# Design review: a minibinder against a Nostocales chromosome segregation ATPase

A phenylalanine in a proline-rich loop was the most distinctive residue of this site on a chromosome segregation ATPase from Nostocales. Two helices of an 84-residue minibinder enclosed its ring, while a short binder strand paired with a target strand nearby.

Target sequence: MPDTSTLEPLQNMPPLQQDEPSFPLPTTGNWYLLNVRSKKRESFLKYLNLAIAQHNLQEVILEVQIPQDKVYEDIVLVNLSNFNIANSELKKVEHFQSIQRKPLSLQQVSRMIRTE

Starting binder sequence: SPASPEYIRALAEELASIVMKAMAEEAGRIVHISERALKEKIELALRQLARELIERGLLSEEDEERLVEVGKEEVEERRRRAAQ

This is the structural model for those sequences.
């Protein structure tokens, strides 16, 4: 065990986490796949942000991300604390198409968010 | 015996720097995040790094929680400064 009463052990510490940083995915809510109309994702996201603010959905829609891989160009990933409440609000947002009721695993989400 | 406060602070500052960099690099993909979700992600990131330090023999298991808590304080302070 190093001598942790001084700072000397830290002087030669190899760098921590040098590859693409991986900010972990939260486990508070569940992740869902949301489909938007073709070529309308950017517009949908703008309207979604407005809806979150106007209807105070911050505790229902916990996080919204877009996949990095362009094969998922019409997909939005959402972390929801309550699917039924979120779904009722999400389907009112312009360009919303559908949301899968079965949540994604964290492995699936991690793969979709990463560029490789 | 527990690591000195100075040792824990030095590690916490290093870990906070890594977490802040990871947040900045992810910001382009995050369209919205609640404070609750963000705080959870920060804590999970710090705990992951603390466990890596334990694996390297640079932190004992008895100090993990203290490092994470000091790291959370440091990240929050840096977030406050960045918001001004």
């Amino acid at each position: 065990m190093p001598d942790t009463s001084t700072l000397e052990p830290l002087q030669n510490m190899p760098p921590l986490q040098q590859d693409e940083p991986s900010f972990p995915l939260p486990t508070t809510g569940n992740w869902y796949l949301l489909n938007v109309r073709s070529k309308k994702r950017e517009s949908f996201l703008k309207y979604l942000n407005l809806a979150i603010a106007q209807h105070n959905l911050q505790e229902v829609i916990l996080e919204v991300q877009i996949p990095q891989d362009k094969v998922y160009e019409d997909i939005v990933l959402v972390n929801l604390s309550n699917f039924n409440i979120a779904n009722s609000e999400l389907k009112k947002v312009e360009h919303f198409q559908s949301i899968q009721r079965k949540p994604l695993s964290l492995q699936q989400v991690s793969r979709m968010i990463r560029t490789e | 015996s527990p690591a000195s406060p100075e040792y824990i602070r030095a590690l916490a500052e290093e870990l906070a720097s890594i977490v802040m960099k990871a947040m900045a690099e992810e910001a382009g993909r995050i369209v919205h995040i609640s404070e609750r979700a963000l705080k959870e992600k920060i804590e999970l990131a710090l705990r992951q790094l603390a466990r890596e330090l334990i694996e390297r023999g640079l932190l004992s298991e008895e100090d993990e929680e203290r490092l994470v808590e000091v790291g959370k304080e440091e990240v929050e302070e840096r977030r406050r400064r960045a918001a001004q």

All structures and binding outcomes were computed, and none was measured. Each variant was built on and compared with the baseline, the best design up to that point. Replacements were always in the binder, and the partners named for each binder residue belong to the target.

## The strand and its flanking helices

In p.His32Phe+p.Gln48Arg, the original histidine lay against target Ile52, Ile61 and Val64, while the glutamine grazed Gln17. Given these replacements, the model expected improved binding, and both entered the baseline. Binder Phe32 kept the backbone pairing with Val64 and traded Ile61 for Gln58 and Leu62, while Arg48 brushed Glu20, Pro21 and Pro24. Hydrophobic packing or attraction to Glu20 may have helped, but this variant could not separate them.

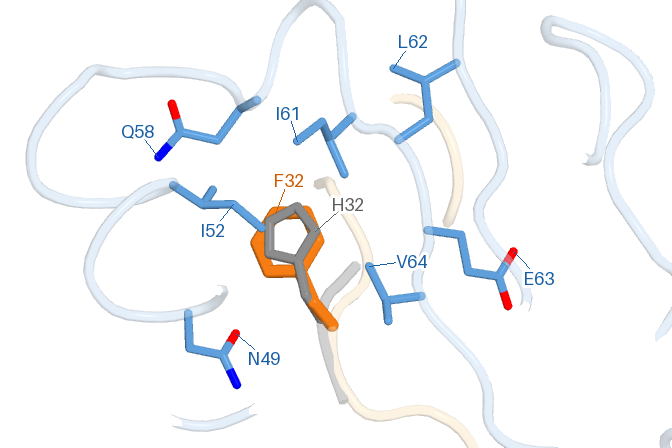
The p.His32Phe replacement, with the old side chain gray, the new one orange, and target residues including Ile52, Gln58, Leu62 and Val64 blue. Each close-up shows one of several predicted models, with close polar atoms joined by dashes; only those that persist from model to model count as bonds in the text.

Before p.Leu15Ile+p.Arg56Ala, the leucine skimmed target Leu16, and the arginine rested on Leu16 and hydrogen-bonded to the backbones of Pro14 and Pro15. According to the prediction, this variant bound no differently from the baseline. Neither new residue held a steady contact, suggesting that the arginine's bonds were dispensable.

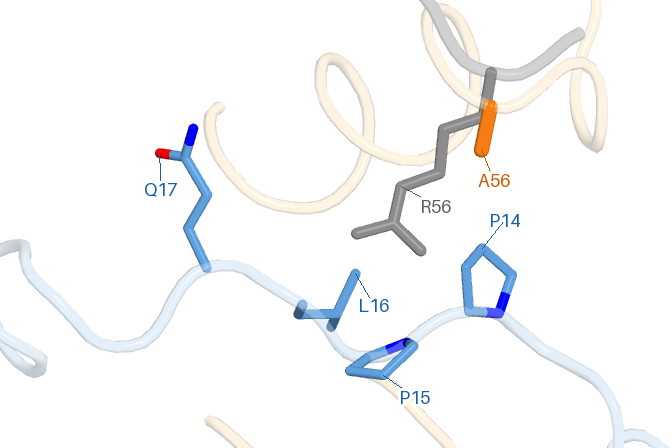
The p.Arg56Ala replacement beside target Pro14, Pro15 and Leu16.

The p.Lys41Arg+p.Leu44Arg variant altered the second helix. The lysine lay along target Phe23, Pro24 and Pro26 and formed a salt bridge with Glu63, while the leucine touched Pro24. Modeling suggested that the binder retained its affinity. Binder Arg41 preserved the salt bridge, probably explaining its tolerance, and Arg44 added a hydrogen bond to the Leu25 backbone without evident benefit.

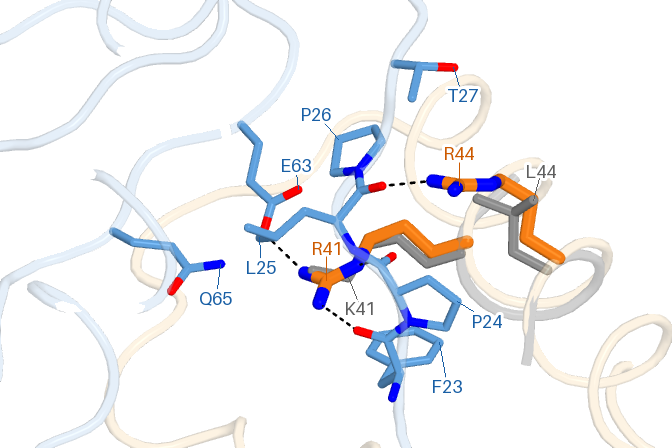
The p.Lys41Arg+p.Leu44Arg replacements with target Phe23, Pro24, Leu25 and Glu63.

With p.Ser4Asn, the replaced serine had only a marginal contact with target Thr4. Predicted affinity was maintained. The asparagine found no lasting partner, consistent with a peripheral position.

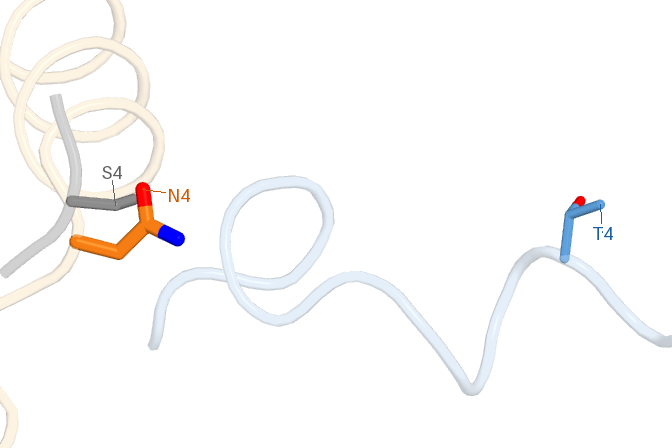
The p.Ser4Asn replacement near target Thr4.

In p.Val31Tyr+p.Glu40Val, the original valine met target Leu45 and Val64, and the glutamate hydrogen-bonded to Thr27 and Thr28. The variant was predicted to be as good a binder as the baseline. Binder Tyr31 reached further, to Asn49 and Ile66, and bonded to the Leu45 backbone, whereas Val40 lost the threonine bonds. A gain may have offset a loss, or both changes may have mattered little.

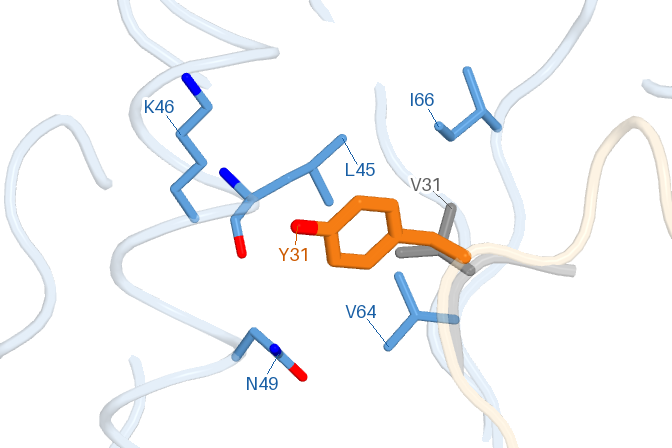
The p.Val31Tyr replacement among target Leu45, Asn49, Val64 and Ile66.

## The helices and the target's N-terminal region

The p.Tyr7Trp+p.Ala45Tyr variant enlarged residues that touched target Thr4 and Pro24, respectively. The computed outcome was a complex of unchanged stability. Binder Trp7 shifted to Thr6 and Leu7, and Tyr45 covered Phe23 as well as Pro24, so extra aromatic surface at these positions apparently added little.

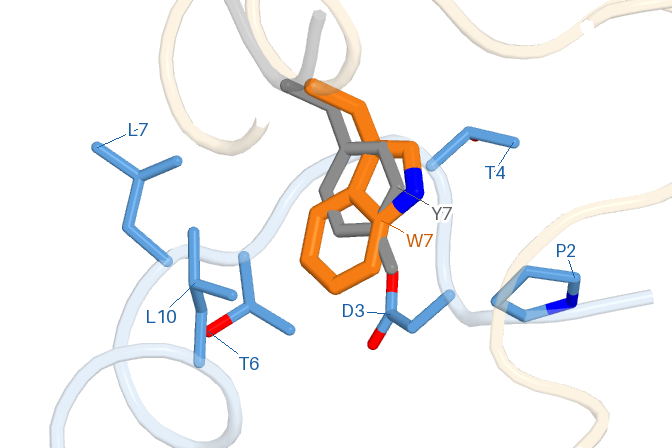
The p.Tyr7Trp replacement near target Thr4, Thr6 and Leu7.

For p.Ala10Glu, the original alanine rested against target Leu7. The model expected unaltered binding. Glutamate kept that contact but formed no salt bridge, which may be why its charge brought no advantage.

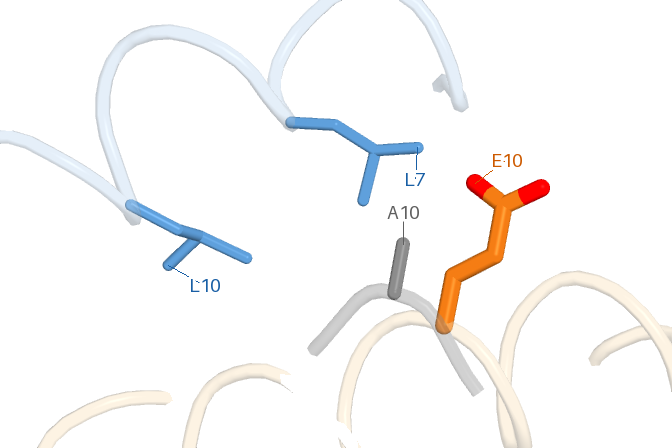
The p.Ala10Glu replacement beside target Leu7 and Leu10.

In p.Ala22Trp, the replaced alanine faced target Ser22 and Phe23 from the first helix. According to the prediction, this variant bound better than the baseline, and it became the new baseline. Tryptophan touched the same target residues, so its broad ring probably covered them more fully than a methyl group could. Here the gain belonged to a single replacement.

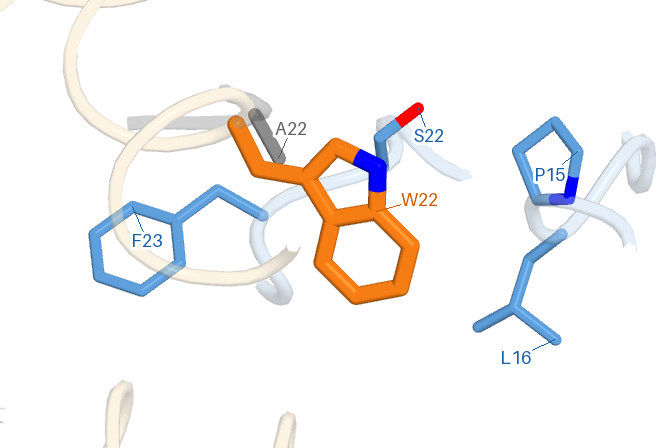
The p.Ala22Trp replacement with target Pro15, Leu16, Ser22 and Phe23.

## The strand's hydrophobic face and the Phe23 loop

The p.Phe32His variant restored the starting residue where phenylalanine contacted target Ile52, Gln58, Leu62 and Val64. Modeling suggested that affinity was retained, and the baseline kept Phe32. Histidine preserved the strand pairing and regained its hydrogen bond to the Ile61 backbone. Either ring seemed adequate, hinting that binder Arg48 had contributed to the earlier paired gain.

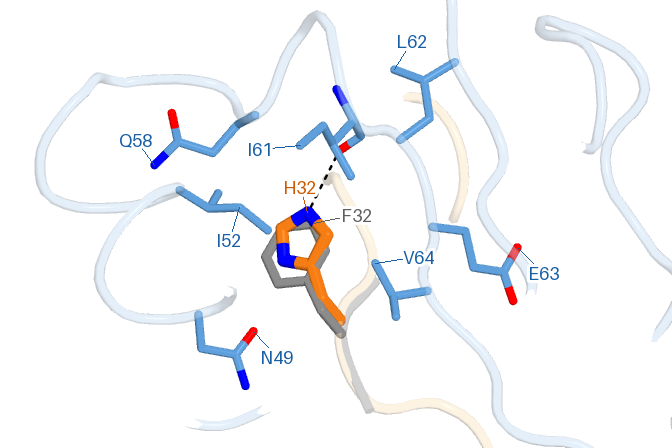
The p.Phe32His replacement among target Ile52, Ile61 and Val64.

In p.Trp22Tyr+p.Phe32His, the same strand replacement accompanied a change to the tryptophan lying over target Ser22 and Phe23. Predicted affinity held steady. Binder Tyr22 kept both partners and His32 again bonded to Ile61, suggesting that another aromatic residue could serve at position 22.

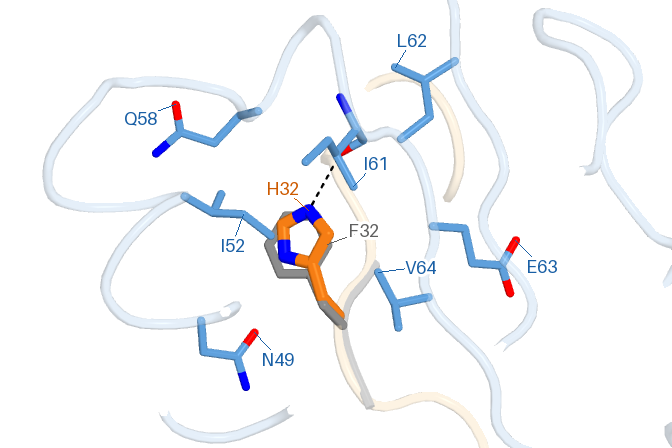
The p.Phe32His replacement with target Ile52, Gln58, Ile61 and Val64.

The p.Trp22Ile+p.Phe32Tyr variant again replaced the tryptophan on the target's Phe23 loop and the phenylalanine beside its strand. It was predicted to be a far worse binder than the baseline. Binder Ile22 touched Pro21, Ser22 and Phe23, while Tyr32 lacked the Gln58 contact. In the second helix, binder Leu38 lost Phe23 and Ala45 lost Pro24. A branched aliphatic side chain may have seated the loop differently, and the tyrosine hydroxyl may have fitted poorly, but their shares were unresolved.

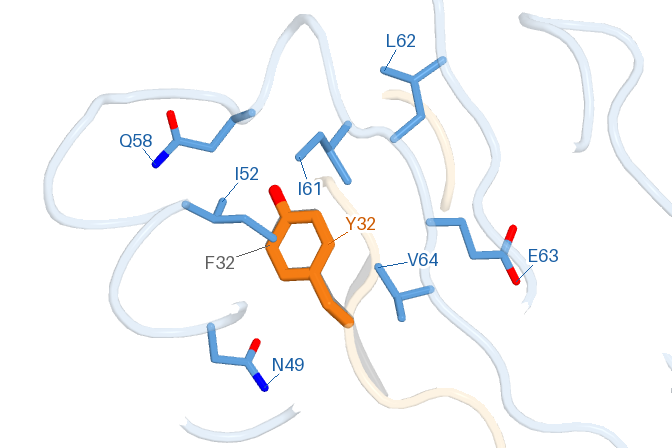
The p.Phe32Tyr replacement among target Ile52, Gln58, Leu62 and Val64.

Before p.Arg48Val+p.Leu58Phe, the arginine touched target Leu16 and formed a salt bridge with Glu20, while the leucine had no steady partner. The pair destabilized the modeled complex. Binder Val48 lost hold of the target, although Phe58 picked up Met13 and Pro14. Removing the arginine's reach and charge was a plausible cause, though it was not tested alone.

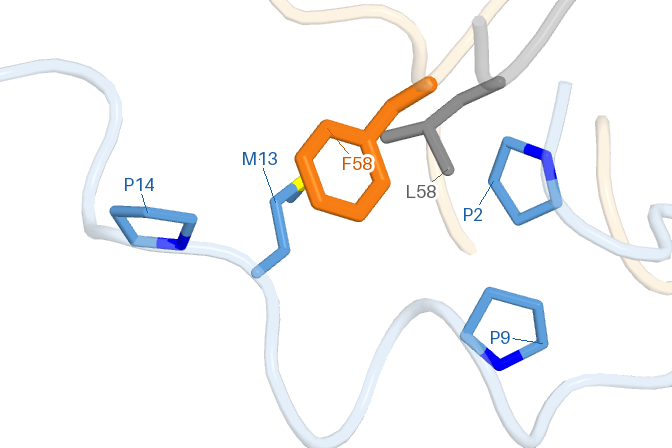
The p.Leu58Phe replacement near target Met13 and Pro14.

In p.Glu6Phe+p.Trp22Ile, the glutamate had no regular target contact, and the tryptophan covered Ser22 and Phe23. Given this pair, the model expected diminished binding. Binder Phe6 remained unengaged and Ile22 added Pro21, but binder Leu38 and Ile42 both lost target Phe23. Both isoleucine variants thus loosened the second helix's packing on that ring, implicating position 22 without isolating it.

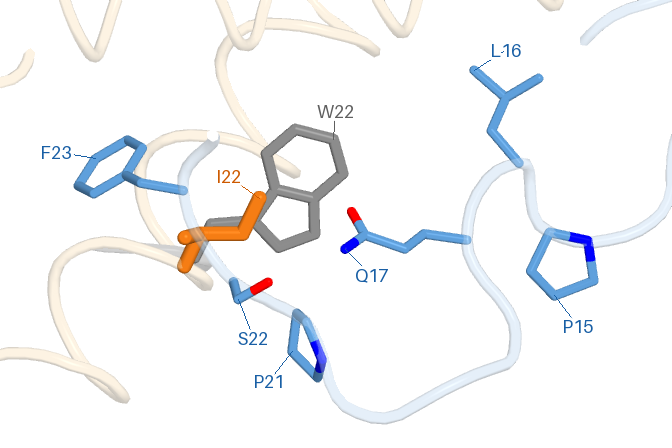
The p.Trp22Ile replacement beside target Pro21, Ser22 and Phe23.

## Polar contacts around the strand and loop

For p.Leu11Val+p.Arg29Trp, the leucine had grazed target Leu10. The arginine had hydrogen-bonded to Gln65 and lain against Ile66, Gln68 and Ile113. According to the prediction, this variant bound much like the baseline. Binder Val11 met Leu7, and Trp29 kept Ile66 and Gln68, its large ring perhaps compensating for the lost Gln65 bond.

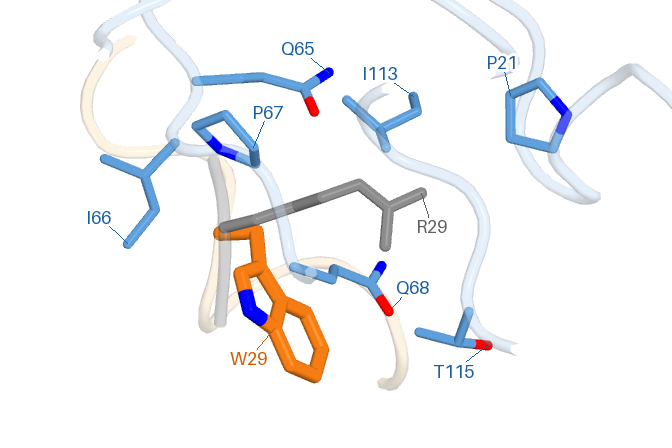
The p.Arg29Trp replacement with target Gln65, Ile66, Gln68 and Ile113.

The p.Tyr7Phe+p.Lys41Tyr variant replaced a tyrosine touching target Ser5 and the lysine that bonded to Glu63 and the Pro24 backbone. Modeling suggested a large loss of affinity. Binder Phe7 had no stable partner. Binder Tyr41 still lay along the loop but made neither polar bond, and binder Leu38 and Ile42 lost target Phe23. Since arginine had been tolerated at position 41, the missing positive charge was the likeliest explanation.

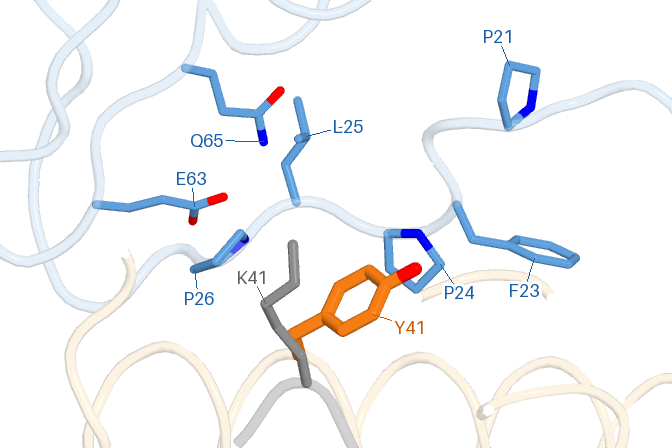
The p.Lys41Tyr replacement among target Phe23, Pro24, Pro26 and Glu63.

In p.Arg29Leu, the arginine spanning target Gln65, Ile66, Gln68 and Ile113 was replaced alone. Predicted affinity decreased. Leucine retained only the Gln68 contact and the backbone bond to Ile66. Tryptophan had also given up Gln65 and Ile113 without a net penalty, so leucine's smaller contact surface may have made the difference.

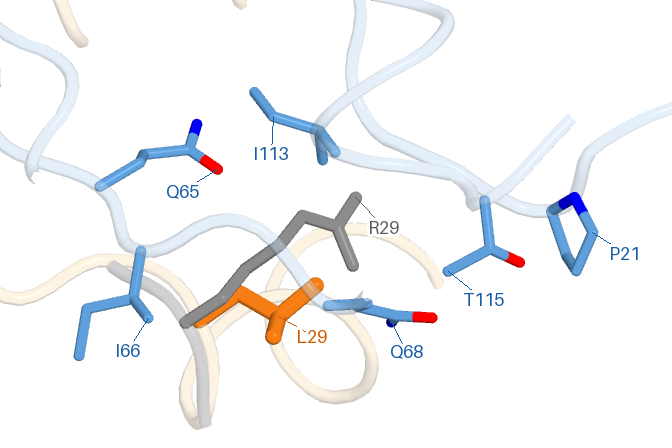
The p.Arg29Leu replacement with target Gln65, Ile66, Gln68 and Ile113.

Before p.Ser4Ala+p.Glu26Ala, the serine had no persistent contact, while the glutamate touched target Phe23 and hydrogen-bonded to the backbones of Ser22 and Phe23. The variant was predicted to be a better binder than the baseline, and both replacements were kept. Binder Ala4 remained free, and Ala26 touched Phe23 without the hydrogen bonds. A small, helix-favoring, nonpolar residue may have suited that ring better than a carboxylate, but the contacts did not clearly explain the gain and neither replacement was isolated.

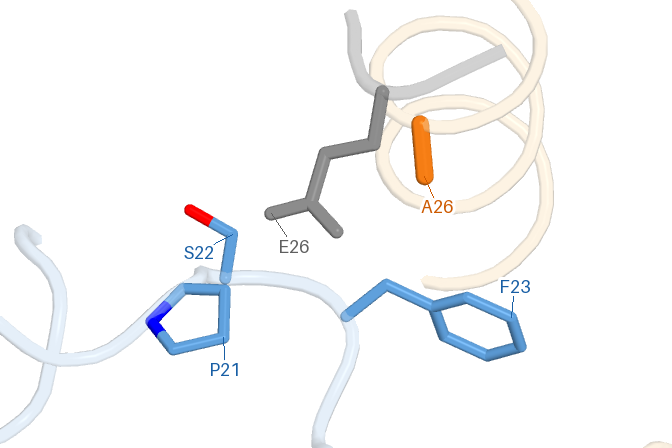
The p.Glu26Ala replacement beside target Pro21, Ser22 and Phe23.

## The whole interface

The best design carried p.Ser4Ala+p.Ala22Trp+p.Glu26Ala+p.His32Phe+p.Gln48Arg. It ranked far above the start in predicted binding, and its interface was modeled with confidence.

Final binder sequence: SPAAPEYIRALAEELASIVMKWMAEAAGRIVFISERALKEKIELALRRLARELIERGLLSEEDEERLVEVGKEEVEERRRRAAQ

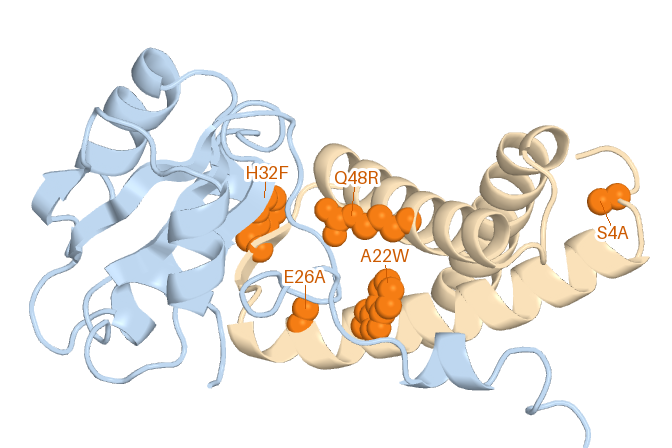
The whole final complex, with the target pale blue, the binder pale orange, and side chains that differ from the start as orange spheres.

The predictions favored a binder that enclosed target Phe23, using Trp22, Met23 and Ala26 from one helix and Leu38, Lys41 and Ile42 from the other. Binder position 22 did best with a large aromatic side chain, either tryptophan or tyrosine. Position 41 appeared to need lysine or arginine to pair with target Glu63. Arginine was favored at binder position 48, and position 29 suited a long or broad side chain such as arginine or tryptophan.

Backbone pairing with target Leu62, Val64 and Ile66 formed the other main part of the interface, with phenylalanine or histidine serving equally at binder position 32. Extra contacts near the target's N-terminus offered little evident return. The predictions argued against leucine at binder position 29 and, on the less direct evidence of paired replacements, against isoleucine at 22, tyrosine at 41, valine at 48 and possibly tyrosine at 32.